The starting design is a 65-residue minibinder that rests its second and third helices and its C-terminal tail against a DinB family protein from Mucilaginibacter.

Target: MKIPPTRKAIDEALDTYRALLDTIPDDQFDITPRDGSWSYAEVYSHILQATIGSTIAAERCANGTCGSTREGLTLVGRLALSLNYMPKVKATAEGAKIPVKKLTKEEARNLLIKCRGRLDTITDKIKDAPPHSKFKHSRFGMMNAAQWFKFILVHLKHHLRQVDRISSKLA

Starting binder: MEEALRKLLKAIADEDFKEFERLAHEVVKLEPDTPDEFARLRKIHDAWMEARAKYDPAGRDFENV

Structure prediction before any mutation:
């Protein structure tokens, strides 16, 4: 993984999320679809929290404040990061949902700025991070700083595809 | 790469998930690098998750990753 191209792609994805706030109708932003899947407001809440959390995990790994281990990625994590692709989202199981509050558009704009600031703080630390300093991800397994950084990109793009599907669900 | 992709599809069709996992670890080592190879592997990954859903109806294919 090359850090500058990956950072550029992350910034482009965040720019897309920011631009979408101007095109999504205000009265649709927090509407929960009939199938019970996330509204735009909930997807934005999730991706912004996950991005900030992932930058914290990456920074801890880069600073050496994570445990050292040879334990690695799960198969799901290997495929996702190698293919730059998480599988399509299926209907959510009741017991697997994470509580996610609905953001206002203004809250989302402020958190997008915070994500950019966090990325500015950690991007230059990724290259020299100890490869065996790892922090656990619940689905992807033990990830080092570089893997957490790449996860941000793959995860943002995954949910952009989800956002693209919401308009048809509200129609 | 072609033979590896065919074996992955066969493992899905046979519902041999242990064989799929073994083959997938080997395919990642081959480092796919063309748009067609990425597209085909992404579809195989989707198909594998769908096939597994029959045996994990709790829906472990989560958005909360």
């Amino acid at each position: 993984m090359k850090i500058p191209p990956t950072r550029k792609a992350i910034d482009e994805a965040l720019d897309t999320y920011r631009a979408l706030l101007d095109t999504i109708p205000d009265d649709q932003f927090d509407i929960t679809p009939r199938d019970g899947s996330w509204s735009y407001a909930e997807v934005y809440s999730h991706i912004l929290q996950a991005t900030i959390g992932s930058t914290i995990a990456a920074e801890r790994c880069a600073n050496g404040t994570c445990g050292s281990t040879r334990e690695g990625l799960t198969l799901v994590g290997r495929l996702a990061l190698s293919l730059n692709y998480m599988p399509k989202v299926k209907a959510t199981a009741e017991g697997a949902k994470i509580p996610v509050k609905k953001l206002t558009k203004e809250e989302a704009r402020n958190l997008l700025i915070k994500c950019r600031g966090r990325l500015d703080t950690i991007t230059d630390k990724i290259k020299d991070a100890p490869p065996h300093s790892k922090f656990k991800h619940s689905r992807f397994g033990m990830m080092n700083a570089a893997q957490w950084f790449k996860f941000i990109l793959v995860h943002l793009k995954h949910h952009l595809r989800q956002v693209d599907r919401i308009s048809s669900k509200l129609a | 790469m072609e033979e590896a992709l065919r074996k992955l599809l066969k493992a899905i069709a046979d519902e041999d998930f242990k064989e799929f996992e073994r083959l997938a670890h080997e395919v990642v080592k081959l480092e796919p690098d063309t748009p067609d190879e990425f597209a085909r592997l992404r579809k195989i990954h989707d198909a594998w998750m769908e096939a597994r859903a029959k045996y994990d109806p709790a829906g472990r294919d989560f958005e909360n990753v």

The binder's helices cover a largely hydrophobic stretch of the target, from Leu75 to Pro87, while its tail reaches target Arg139 and several histidines. All structures here are computed, and each effect on binding is judged from a prediction model's assessment of the interface, not measured.

## Candidate 1

Q: Binder Asp46, in helix 3, lies against target Tyr85 and hydrogen-bonds to it and to the Lys88 backbone. What does D46S do?

A: It ranks lower, and the model cannot place the binder reliably. Serine may lack the reach or charge to hold those bonds.

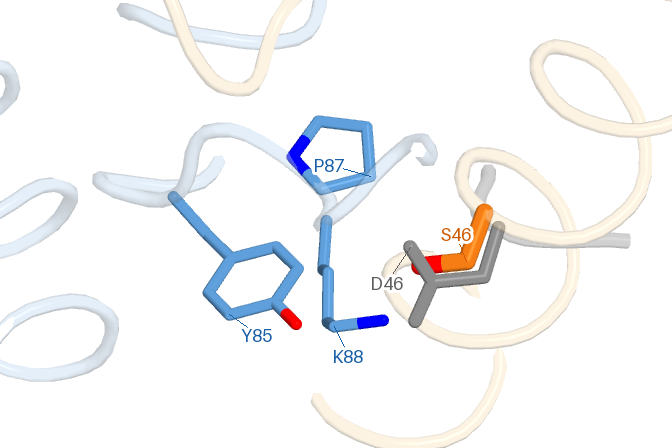
D46S beside target Tyr85 and Lys88, with the old side chain gray, the new one orange and target residues blue. In every panel, a dashed line is a polar contact in that particular model; only those that persist from model to model count as bonds in the text.

## Candidate 2

Q: In helix 2, binder Glu21 touches target Leu75. How does E21Q fare?

A: The modelled interaction gets weaker. No dependable pose emerges, and the Leu75 contact does not explain why losing a charge should matter.

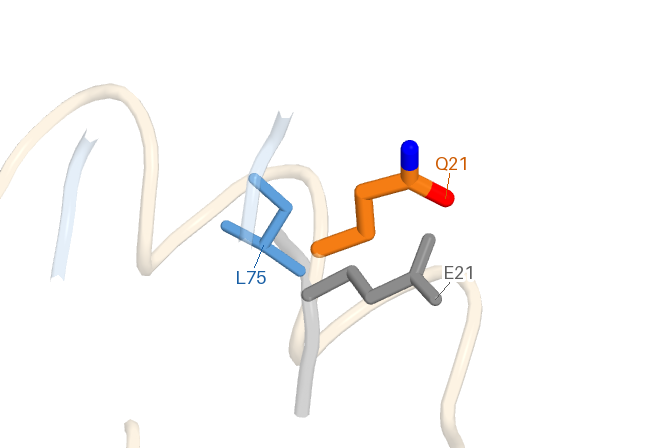
E21Q beside target Leu75.

## Candidate 3

Q: D46N puts an amide where binder Asp46 bonds to target Tyr85 and Lys88. What follows?

A: This is a poorer predicted binder, with an uncertain placement. Since asparagine is about aspartate's size, both substitutions here suggest a need for the carboxylate, a strong hydrogen-bond acceptor.

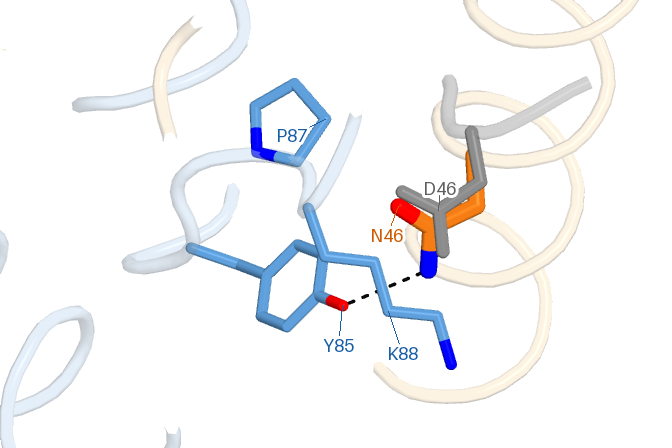
D46N near target Tyr85, Pro87 and Lys88.

## Candidate 4

Q: Binder His45, in helix 3, sits against target Leu79 and Pro87. What is the effect of H45F?

A: It ranks far higher and becomes the parent sequence. Phe45 keeps both contacts and adds target Ala80 and Leu83, so a nonpolar ring probably suits this greasy patch better than imidazole. Elsewhere, the binder's Glu63 backbone trades target His159 for Val89 and His158, and its Asp46 loses the Lys88 bond.

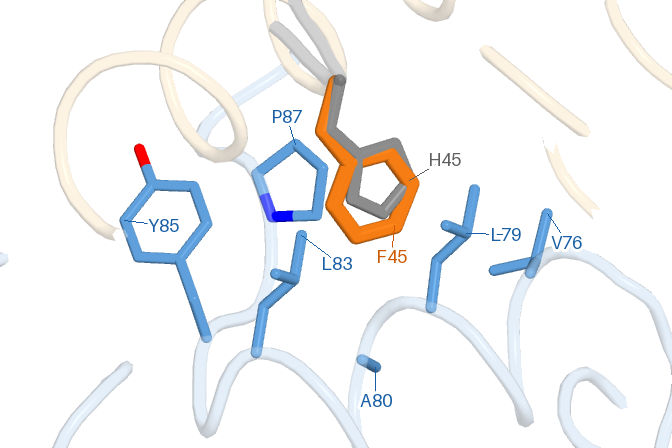
H45F among target Leu79, Ala80, Leu83 and Pro87.

## Candidate 5

Q: Tail residue Glu63 forms a salt bridge with target Arg165, touches Gln162, and bonds through its backbone to Val89 and His158. How does E63Q compare?

A: The ranking is about the same, so Glu63 stays. Gln63 only grazes target Trp38 and Ala91, but a new bond from the binder's Arg60 backbone to target Arg139 may compensate.

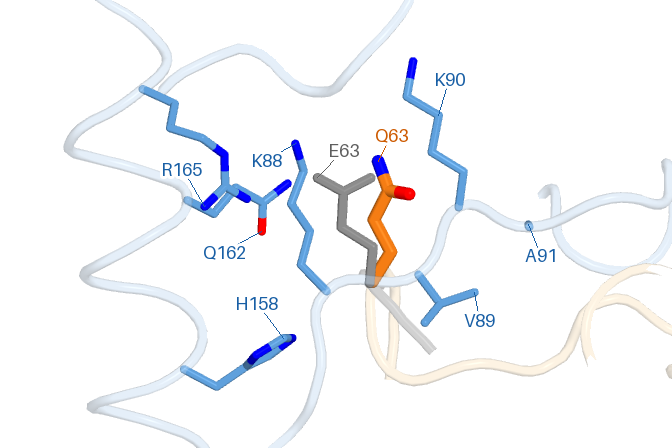
E63Q with target Val89, His158, Gln162 and Arg165.

## Candidate 6

Q: Binder Arg42, in helix 3, lies along target Leu83 and Tyr85 and hydrogen-bonds to the Leu83 backbone. What happens with R42E?

A: Predicted binding weakens. Glu42 retains only Tyr85, and binder Glu63 loses its bond to target Val89. The likely cause is that glutamate cannot donate a hydrogen bond to a backbone carbonyl.

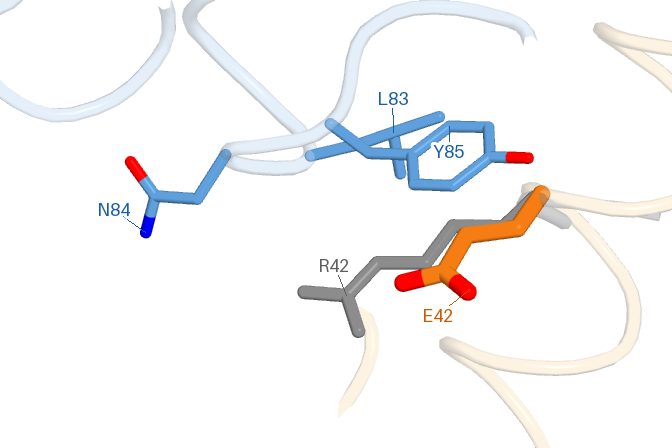
R42E beside target Leu83, Asn84 and Tyr85.

## Candidate 7

Q: Asn64, in the tail, touches target Trp38 and hydrogen-bonds to Gln162. Where does N64Y rank?

A: Roughly level with the parent sequence, which is kept. Tyr64 meets target Ile98 instead, perhaps offsetting binder Glu63's lost backbone bonds to target Val89 and His158.

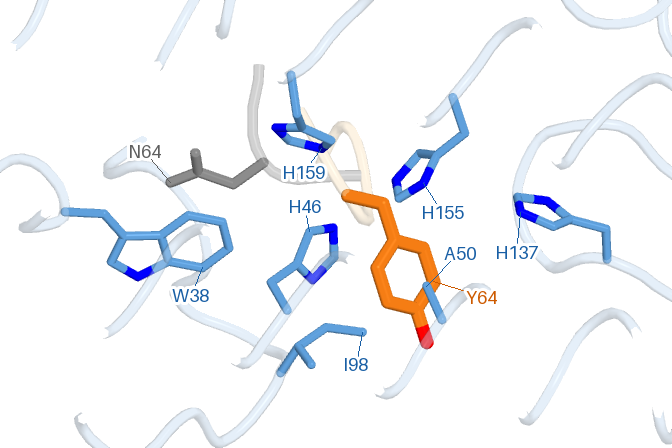
N64Y with target Trp38 and Ile98.

## Candidate 8

Q: Binder Phe38, in helix 3, leans on target Leu83. What does adding a hydroxyl through F38Y do?

A: Predicted binding hardly changes, and Phe38 remains. Tyr38 also meets Leu83, suggesting that the shared ring makes the contact.

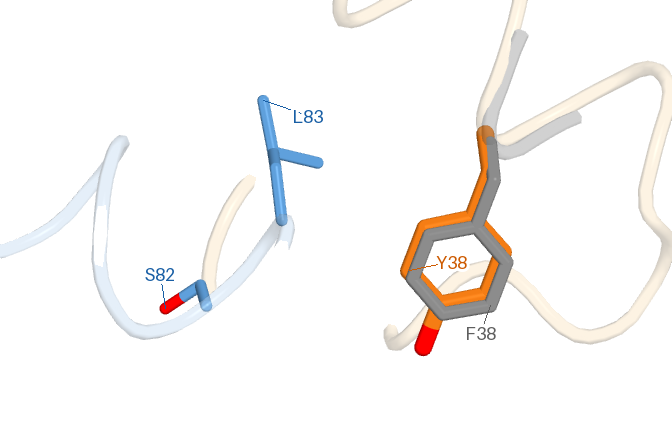
F38Y beside target Ser82 and Leu83.

## Candidate 9

Q: Tail residue Phe62 nestles among target Val76, Met86, Pro87, Arg139 and Phe140, its backbone bonded to His158. What comes of F62D?

A: It ranks about the same and is not adopted. Asp62 merely brushes target Val89, Lys90 and Ala91. Binder Glu63 loses its backbone bonds, while binder Asp61 gains target Lys90. The contacts do not explain why such losses are tolerated.

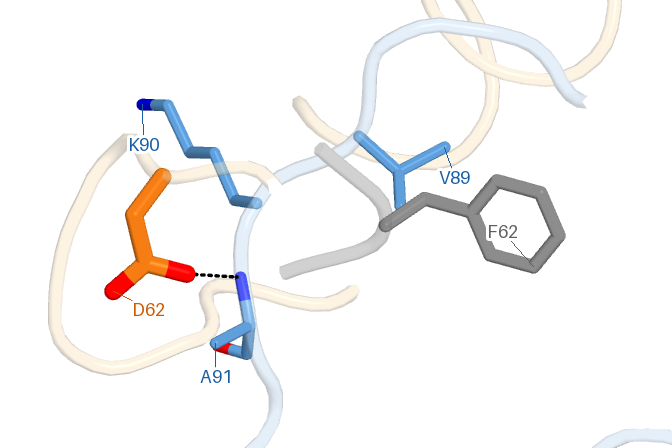
F62D near target Val89, Lys90 and Ala91, with the old binder overlaid on the new pose.

## Candidate 10

Q: Asp61, in the tail, skims target Val89, Lys90, Ala91 and Arg139. How does D61F fare?

A: The modelled interaction holds steady, so Asp61 stays. Phe61 rests on target Arg139, apparently for little net gain.

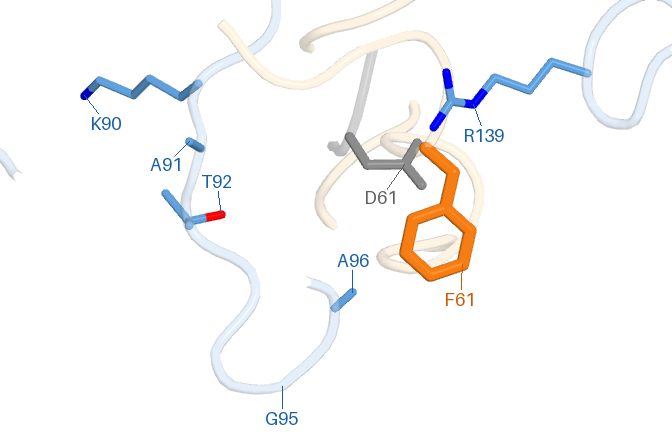
D61F with target Lys90, Ala91 and Arg139.

## Candidate 11

Q: Binder Phe45 contacts target Leu79, Ala80, Leu83 and Pro87. What happens when F45I substitutes a branched aliphatic side chain?

A: The result is a far poorer predicted binder. Ile45 misses Ala80, and binder Trp48 comes away from target Leu79. Taken with histidine, this suggests that the site needs both nonpolar character and a phenyl ring's reach.

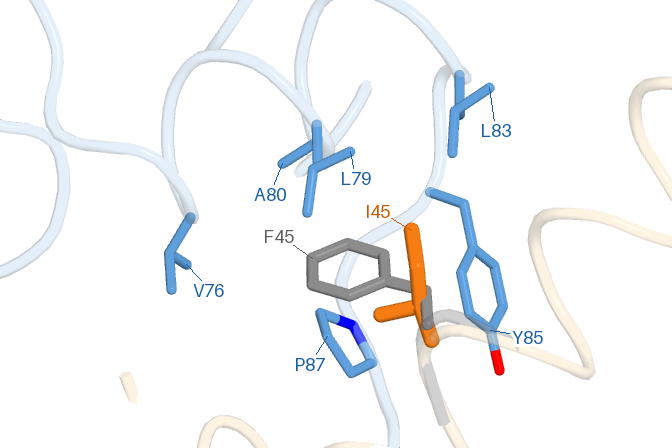
F45I among target Leu79, Ala80, Leu83 and Pro87.

## Candidate 12

Q: Binder Val28, in helix 2, makes only glancing contact with target Arg78, Leu79 and Ser82. What does V28L do?

A: The modelled interaction gets stronger, and the mutation joins H45F in the parent sequence. Leu28 settles against Arg78 and Leu79, probably because its extra length closes a gap. Binder Phe20 also gains target Leu75, although binder Phe62 loses its His158 bond.

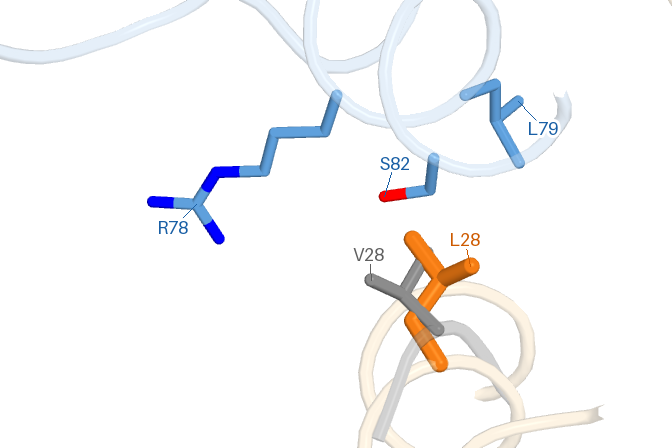
V28L facing target Arg78, Leu79 and Ser82.

## Candidate 13

Q: Tail residue Arg60 shares a backbone-to-backbone hydrogen bond with target Ala91. How does R60Q compare?

A: It ranks much like the parent sequence, which stands. Gln60 scarcely reaches target Val89 and Arg139, and binder Phe62 and Glu63 lose their bonds to Val89. That pairing therefore seems dispensable.

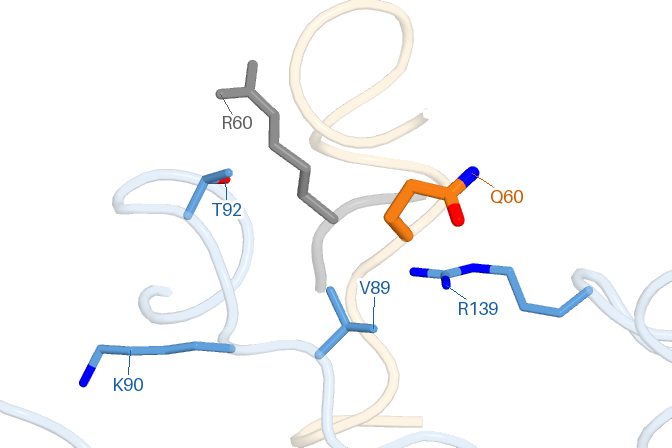
R60Q near target Val89 and Arg139.

## Candidate 14

Q: Gly59, early in the tail, lightly touches target Val89. What is the effect of G59Y?

A: This is a better predicted binder, and the mutation is carried forward. Tyr59 lies against target Val76. Binder Asp46 regains its Lys88 bond, and binder Arg60 and Asp61 bond to target Arg139 and Thr92, respectively. The ring may bury hydrophobic surface, and replacing glycine may steady the loop.

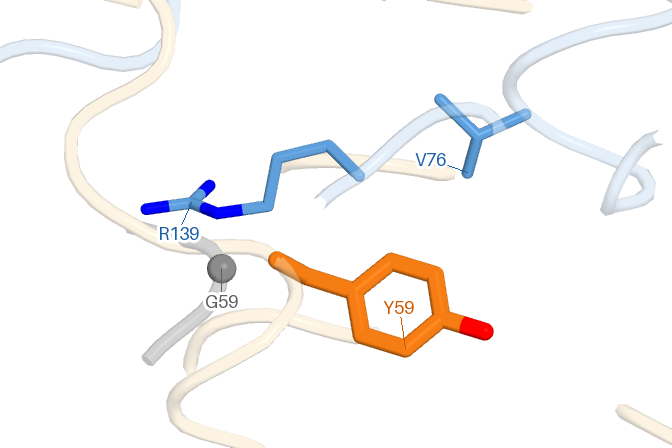
G59Y with target Val76 and Arg139.

## Candidate 15

Q: Binder Asn64 still touches target Trp38 and bonds to Gln162. Where does N64L rank?

A: About level, so Asn64 stays. Leu64 contacts target Trp38, Ala91 and Gly95. As with tyrosine, nonpolar contact seems to balance a lost hydrogen bond.

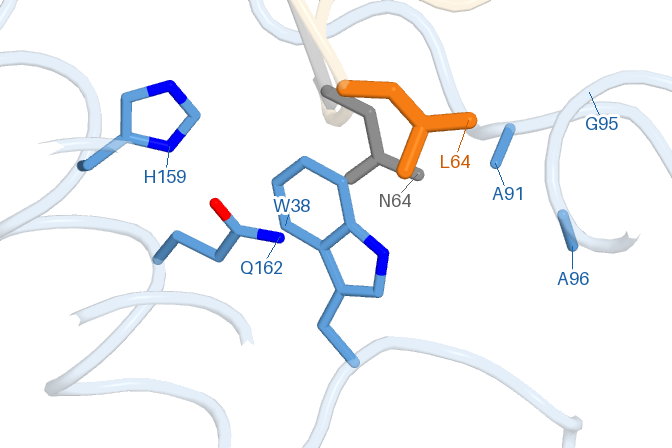
N64L near target Trp38, Ala91 and Gly95.

## Candidate 16

Q: Binder Phe62 now touches target Val76, Pro87 and Arg139, with backbone bonds to Val89 and His158. What follows from F62Y?

A: Predicted binding is essentially unchanged, and the parent sequence is retained. Tyr62 keeps all those contacts, so its hydroxyl appears to add little.

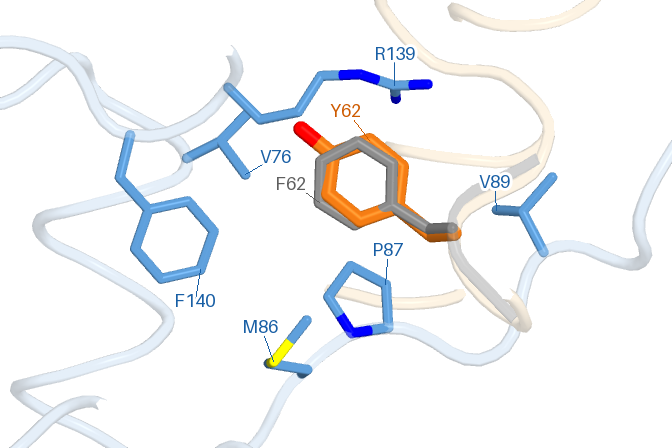
F62Y among target Val76, Pro87, Val89 and Arg139.

## Candidate 17

Q: Binder His25, in helix 2, lies against target Arg78 and hydrogen-bonds to it. How does H25W fare?

A: The ranking barely moves, and His25 stays. Trp25 spreads over target Thr74, Leu75 and Arg78 without the hydrogen bond, plausibly an even trade.

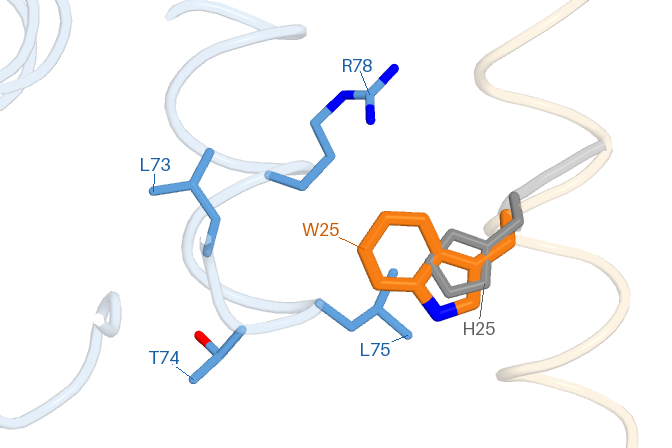
H25W beside target Thr74, Leu75 and Arg78.

## What the predictions favor

The best design, V28L/H45F/G59Y, ranks far higher than the start and has a confidently modelled interface.

Final binder: MEEALRKLLKAIADEDFKEFERLAHEVLKLEPDTPDEFARLRKIFDAWMEARAKYDPAYRDFENV

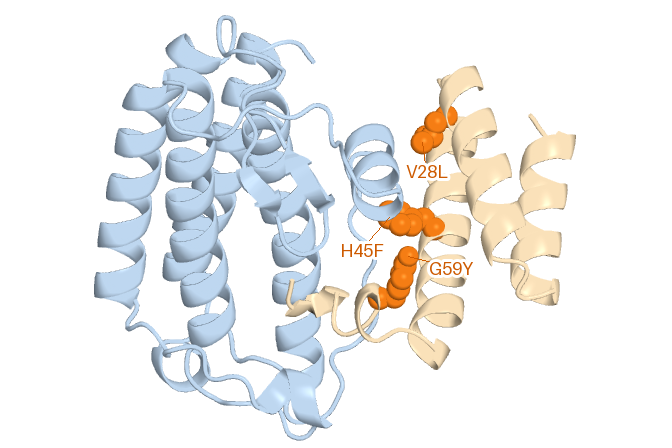
The final complex, with the target pale blue, the binder pale orange and the side chains that differ from the start as orange spheres.

The predictions favor close nonpolar coverage of the target helix from Leu75 to Leu83. On the binder, that means phenylalanine at 45, leucine over valine at 28, and tyrosine over glycine at 59. Binder Ala24, Leu41 and Trp48 also cover this helix, though no candidate tests them.

Around that core, the predictions favor keeping binder Arg42 as a donor to the target's Leu83 backbone, binder Asp46 as an acceptor for target Tyr85 and Lys88, and binder Glu21 for reasons that remain unclear. Binder positions 25, 38 and 60 to 64 tolerate the mutations tried without gaining from them, even where contacts look extensive. The choices to avoid are histidine or isoleucine at 45, a reversed charge at 42, and neutral replacements for the acids at 21 and 46.